Nanobody design against a UPF0158 family protein

The target is a UPF0158 family protein from unclassified Psychrosphaera.

Target sequence: MIIDLDEIINAVEFVSASHVFDNEAYINRKSGDIIYIGDLIDEPAPSDLNEAGKYLQIPTKRALDLGKRLALDFTALNMPDKSGYILSVFSRSGAYERFKTLLDNRGQTENWYAYENNKIKVAVIDWCKANSINYT

Starting nanobody, numbered sequentially along its chain: QVQLQESGGGLVQPGGSLRLSCAASGSTISLYPTGWYRQDPGKGRELVALIFSGGLTMYAGSVKGRFTISRDNAKNTVYLEMSSLKPEDTAVYYCNAISQEDPDDQVSFWGQGTQVTVSS

Predicted complex (target, then binder):
């Protein structure tokens, strides 16, 4: 089976909002269907969800290392004068809001969006390859 | 930091329609998973609709088919189109943006709310 890459990326975004919801998503390895589970999902979870080898759980952005490391890498590349500052930002809570404020002050918000989107795509492609998932 | 301002609420008869707007300033709204919540007095906030950065939308079962969430990046605004309104949709509606999905570093931003009243 072949899965639309954008559907997998959307599922990663869905499961990464888990701080507000108990969101989970799975690929049915046989059908290629993506199963969504959470408070806003009306369909009940499949009764066979725990059967070994049947489903592959969709990773969060954190599990793909697309959080702090990505922000640090972007800063080193695009705002190297802020590399020391950004390390102090990530030592406290509220780090991503302060990072996004920095992006806005430096006119880097659109560049960050493009960078993050590209890195998400690359990470999902690598994850698919590592798990033998075919995509379009 | 992002600041959110809701508008578009009001008094409407059952079966009517409203469009709520959540205008963002101080940051780009598409960087945030953004949602609409509603609240009856003395109760907790109930999630109504959610839009993710990649465009995936989700709805509470009570509003599916009647409400549509959308985003206009040029206007830095998220909308909730409400149709076929019912008295039980009466509530204060709040816009919410979440700055990060990492459970260790979550910041949530709320607007001040806009009243929707559905009454014959």
């Amino acid at each position: 089976m072949i899965i639309d890459l954008d559907e997998i990326i959307n599922a990663v975004e869905f499961v990464s909002a888990s701080h507000v919801f108990d969101n989970e998503a799975y690929i049915n390895r046989k059908s290629g269907d993506i199963i969504y589970i959470g408070d806003l999902i009306d369909e009940p979870a499949p009764s066979d969800l725990n059967e070994a080898g049947k489903y592959l759980q969709i990773p969060t952005k954190r599990a793909l290392d697309l959080g702090k490391r990505l922000a640090l890498d972007f800063t080193a590349l695009n705002m190297p004068d802020k590399s020391g500052y950004i390390l102090s930002v990530f030592s406290r809570s509220g780090a991503y809001e302060r990072f996004k404020t920095l992006l806005d002050n430096r006119g880097q918000t659109e560049n960050w969006y493009a960078y993050e989107n590209n890195k998400i795509k690359v990470a999902v492609i690598d994850w698919c390859k590592a798990n033998s998932i075919n995509y379009t | 930091q992002v600041q959110l301002q809701e508008s578009g609420g009001g008094l409407v008869q059952p079966g009517g329609s409203l469009r709520l707007s959540c205008a963002a300033s101080g940051s780009t709204i598409s960087l945030y998973p953004t949602g609409w919540y509603r609240q009856d007095p003395g109760k907790g906030r109930e999630l109504v609709a959610l839009i993710f950065s990649g465009g995936l939308t989700m709805y509470a079962g009570s509003v599916k088919g009647r409400f549509t969430i959308s985003r206009d990046n040029a206007k830095n605004t998220v909308y909730l189109e409400m149709s076929s309104l019912k008295p039980e949709d009466t509530a204060v509606y709040y816009c919410n943006a979440i700055s990060q999905e990492d459970p260790d570093d979550q910041v949530s931003f709320w607007g001040q709310g806009t009243q929707v009243t559905v009454s014959s």

All structures and binding effects described here, however plausible, are computed rather than measured.

1. Ser27Gly, in CDR1, is predicted to boost binding over the starting design and becomes the running best. The serine has no lasting contact with the target, and the glycine only grazes target Asp104. So faint a contact does not explain the gain, although glycine's backbone freedom may help the loop settle.

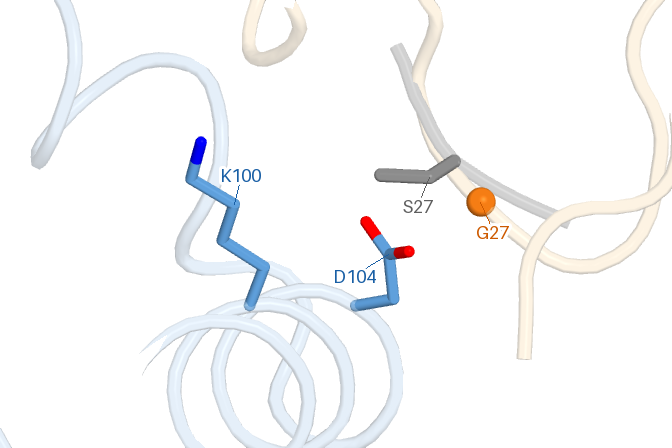
Ser27Gly, with the old side chain in gray, the new residue in orange, and target Lys100 and Asp104 in blue. Only one of the repeated predictions is pictured each time, with dashes for its possible hydrogen bonds; the text goes by what most predictions agree on, which may be fewer bonds.

2. Gly54Ala, in CDR2, leaves predicted binding about the same, so the glycine stays. Its backbone hydrogen bond to target Glu13 gives way to alanine packing against that residue, while the backbone of binder Ser53 picks up a bond to Glu13. Amid small packing changes elsewhere, one bond may simply stand in for the other.

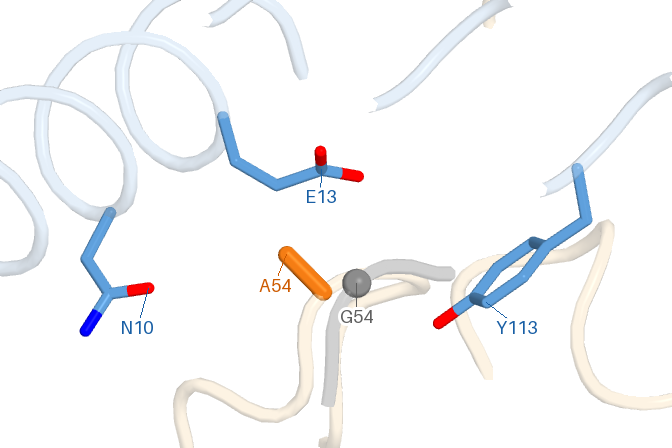
Gly54Ala with target Asn10, Glu13 and Tyr113.

3. Ser30Tyr, in CDR1, is predicted to strengthen binding greatly and is carried forward. Where the serine only brushes target Tyr113, the tyrosine packs against it, and its broad ring probably covers helix surface that a small side chain leaves exposed. CDR3 contacts also change: binder Gln100 engages target Ala17 and His19, and binder Pro103 meets target Arg62, which loses its salt bridge with binder Asp104.

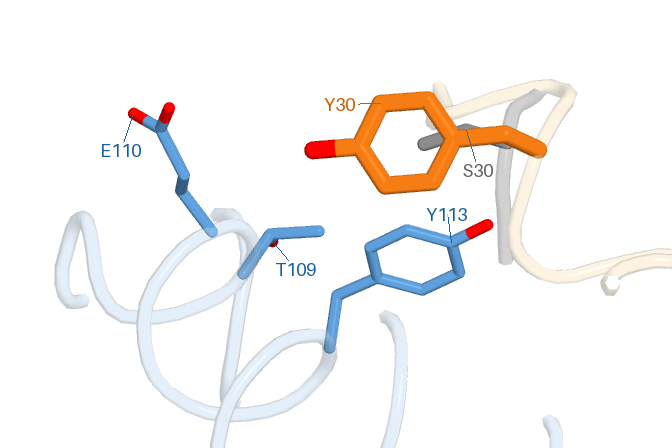
Ser30Tyr with target Thr109, Glu110 and Tyr113.

4. Glu101Asp, in CDR3, is computed to be roughly neutral and is not kept. The glutamate lies against target Tyr96 and forms a salt bridge with target Lys100. The aspartate, one methylene shorter, instead meets target Ser16 and Ala17 and hydrogen-bonds to the backbone of target Ser18. Elsewhere, packing is gained at target His19 and lost at target Phe21, so the exchanges may cancel.

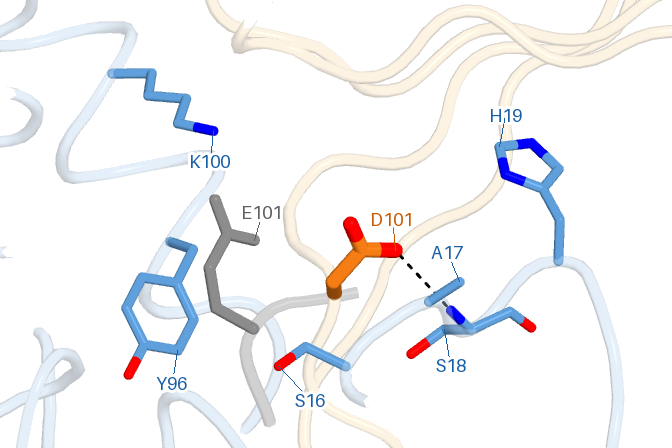
Glu101Asp with target Ser16, Ala17, Ser18, His19, Tyr96 and Lys100.

5. Gly26Arg, in CDR1, makes no appreciable difference to predicted binding, and the running best stands. Neither residue holds a contact with the target, so the added charge appears to find no partner. A backbone hydrogen bond from binder Gln100 to target His19 disappears without evident cost.

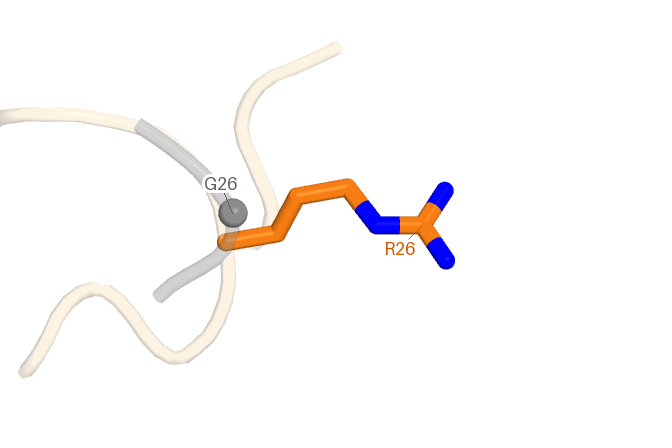
Gly26Arg, with no target residue near enough to be drawn.

6. Asp105His, in CDR3, gives a comparable predicted binder and is set aside. The aspartate rests on target loop residues Ser93 and Gly94 and hydrogen-bonds to the target backbone at Gly94 and Ala95. Histidine keeps only the Gly94 packing, and binder Asp102 loses its salt bridge with target Arg62. New hydrogen bonds, from binder Ser99 to target Glu97 and binder Asp102 to the backbone of target Tyr96, may compensate.

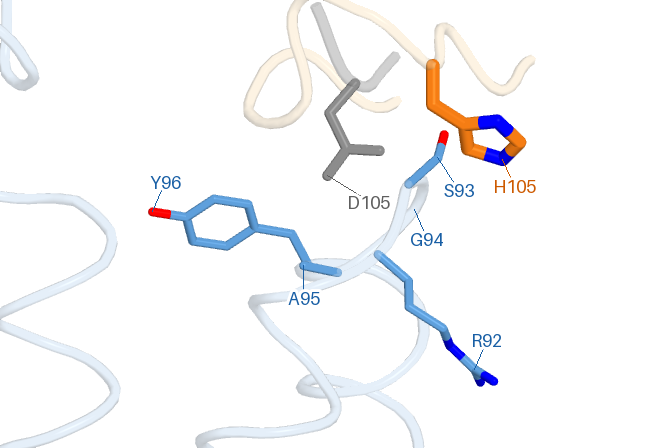
Asp105His with target Arg92, Ser93, Gly94, Ala95 and Tyr96.

7. Pro33Leu, in CDR1, yields a better predicted binder and joins Gly27 and Tyr30 in the running best. The proline makes no sustained target contact, whereas the leucine reaches target Phe21. Covering this aromatic ring with a branched hydrophobic side chain plausibly outweighs the contacts lost between binder Gln100 and target Ala17 and His19, and between binder Met58 and target Tyr36.

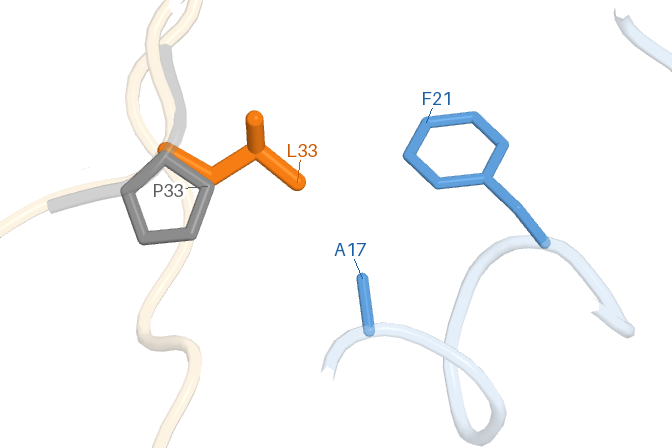
Pro33Leu with target Ala17 and Phe21.

8. Tyr30Asn, in CDR1, is predicted to diminish binding, so the tyrosine remains. The ring spans target Thr109 and Tyr113, while the asparagine retains only Tyr113. A smaller, polar amide probably covers too little of this helix face.

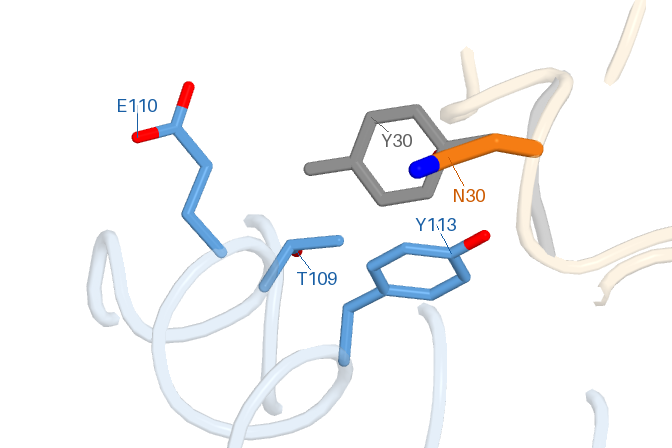
Tyr30Asn with target Thr109, Glu110 and Tyr113.

9. Phe52Tyr, in CDR2, has little effect on predicted binding and is not adopted. Both rings sit against target Glu13 and Phe14, and the tyrosine adds a hydrogen bond to target Asn23. Binder Ser99 also gains bonds to target Glu97 and Lys100. These may only repay the cost of removing water from the polar groups.

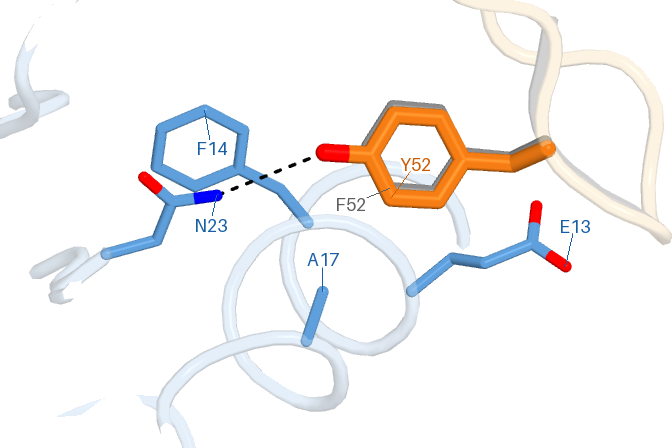
Phe52Tyr with target Glu13, Phe14, Ala17 and Asn23.

10. Tyr30Ser, which restores the starting CDR1 residue, is computed to be unfavorable and is dropped. The serine packs against target Tyr113 here, but lacks the tyrosine's contact with target Thr109. New packing of binder Met58 against target Tyr36 and Ile41 does not make up the difference. As with asparagine, the missing ring is the likely cause.

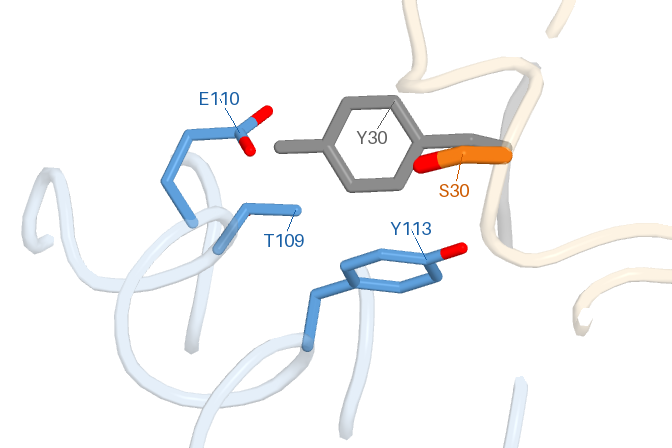
Tyr30Ser with target Thr109, Glu110 and Tyr113.

11. Leu31Pro, in CDR1, is predicted to weaken binding sharply and is rejected. The leucine nestles among target Lys100, Thr109 and Tyr113, of which proline keeps only Tyr113. Binder Tyr30 also lets go of target Thr109, and binder Ser53 and Arg71 lose their hydrogen bonds to target Tyr113. Proline's short reach and constrained backbone probably disturb the whole patch.

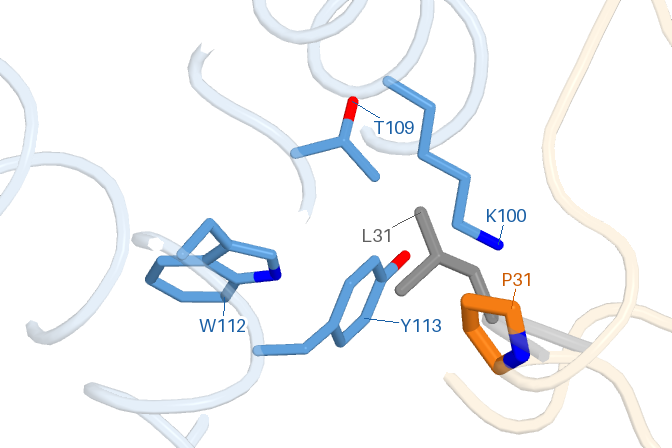
Leu31Pro with target Lys100, Thr109, Trp112 and Tyr113.

12. With Tyr32Trp, in CDR1, the variant is a far poorer predicted binder and is discarded. The tyrosine hydrogen-bonds to target Glu97 and lies against both it and target Lys100. With tryptophan, the nanobody shifts on the target and the new ring merely skims target Glu13. Binder Thr28 and Tyr30 lose their packing on the target helix bearing Thr109 and Tyr113, a loss that new hydrogen bonds to Glu13 apparently cannot offset. The bulkier indole, lacking the hydroxyl, presumably cannot fit the original site.

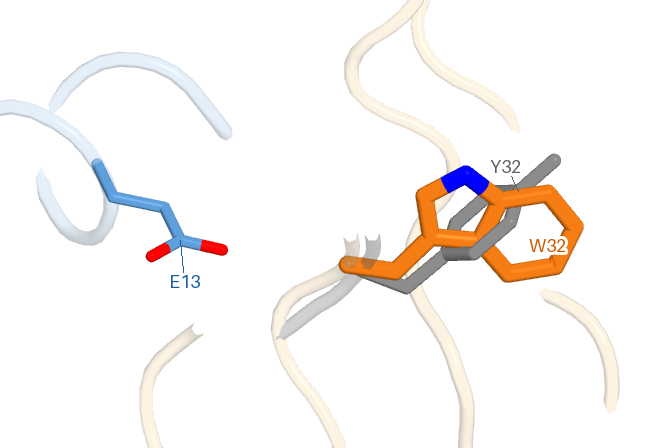
Tyr32Trp with target Glu13, the old binder overlaid on the new pose.

13. Leu31Tyr, in CDR1, is predicted to diminish binding, and the leucine is retained. The tyrosine keeps target Lys100 and Thr109, adds packing against target Leu103, Asp104 and Trp112, and hydrogen-bonds to target Asp104 and Thr109. However, it gives up target Tyr113, which also loses its bond to the backbone of binder Ser53. Together with the proline variant, this suggests that a good fit around Tyr113 matters more than extra contacts nearby.

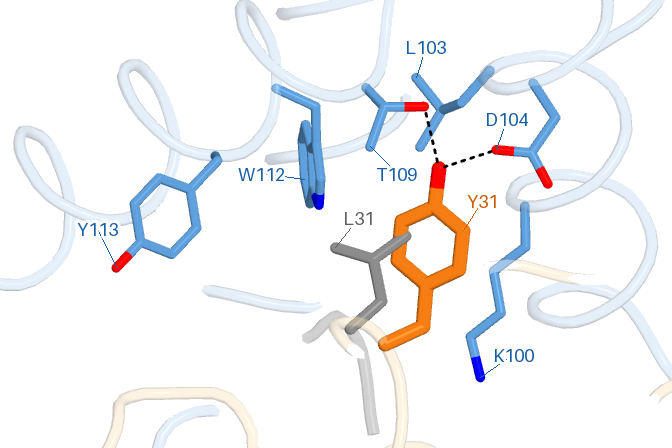
Leu31Tyr with target Lys100, Leu103, Asp104, Thr109, Trp112 and Tyr113.

14. Ser99Gly, in CDR3, is computed to be about neutral and is not carried forward. The serine lightly touches target His19, Glu97 and Lys100, and the glycine stays just within reach of His19 and Lys100. Binder Met58 gains packing against target Ile41. The serine hydroxyl seems to contribute little here.

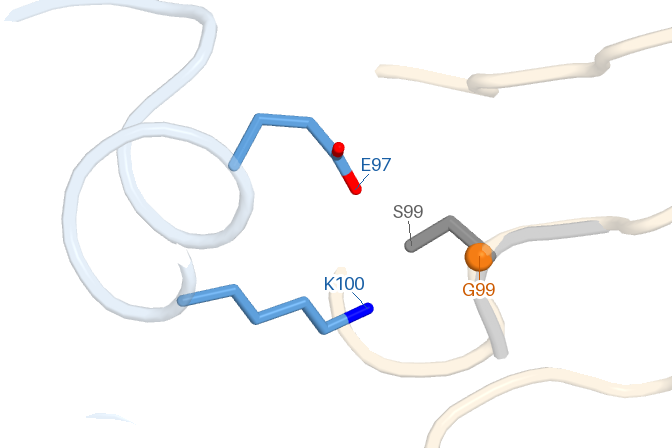
Ser99Gly with target Glu97 and Lys100.

15. Tyr30Phe, in CDR1, is predicted to bind about as well as the running best, which stays unchanged. Phenylalanine preserves the packing against target Thr109 and Tyr113 and adds target Glu110, while binder Thr28 gains a hydrogen bond to target Asp104. Set beside the serine and asparagine replacements, this suggests that the ring supplies the benefit and the hydroxyl is dispensable.

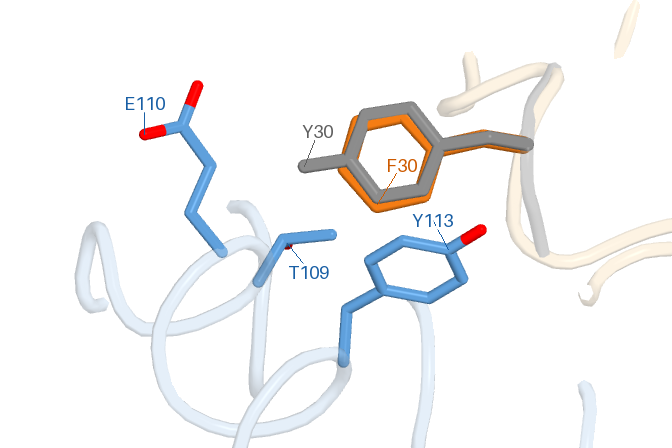
Tyr30Phe with target Thr109, Glu110 and Tyr113.

The overall best is variant 7, which carries Ser27Gly, Ser30Tyr and Pro33Leu. It is a far better predicted binder than the starting design, and its interface is modelled with confidence.

Final sequence: QVQLQESGGGLVQPGGSLRLSCAASGGTIYLYLTGWYRQDPGKGRELVALIFSGGLTMYAGSVKGRFTISRDNAKNTVYLEMSSLKPEDTAVYYCNAISQEDPDDQVSFWGQGTQVTVSS

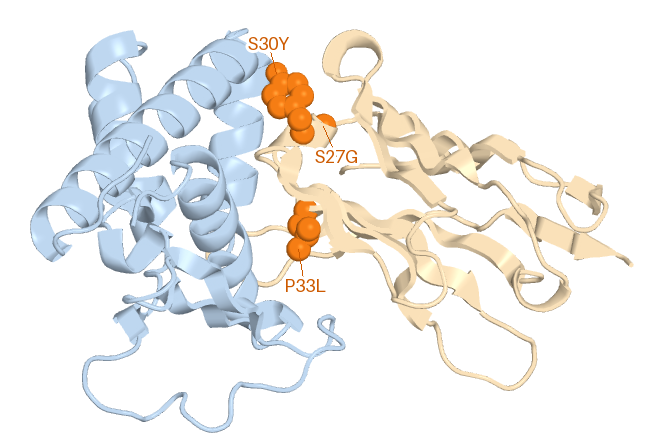
The whole final complex, with the target in pale blue, the binder in pale orange and the side chains that differ from the start as orange spheres.

Against this target, the predictions favor a CDR1 that fits closely onto the helices. Binder position 30 calls for an aromatic ring, tyrosine or phenylalanine, across target Thr109 and Tyr113. Leucine is the preferred residue tried at 31, among target Lys100, Thr109 and Tyr113, and tyrosine at 32, where it bonds to target Glu97. Leucine at 33 adds hydrophobic cover for target Phe21, and glycine is favored at 27 for reasons the contacts leave unclear.

The rest of the modelled interface combines hydrophobic packing with a few polar links. Binder Leu47 and Leu50 cover target Phe21 and Leu40, while binder Phe52, Leu56 and Met58 gather around target Phe14. Binder Ser53 and Arg71 hydrogen-bond to target Tyr113, and CDR3 meets target His19, Val20, Gly94, Tyr96, Glu97 and Lys100. Single replacements at binder positions 26, 52, 54, 99, 101 and 105 are tolerated without a predicted gain, and the other contact positions outside CDR1 are untested.

The predictions argue against small polar residues at binder position 30, proline or tyrosine at 31, and tryptophan at 32. They favor preserving the fit around target Thr109 and Tyr113 over adding hydrogen bonds for their own sake.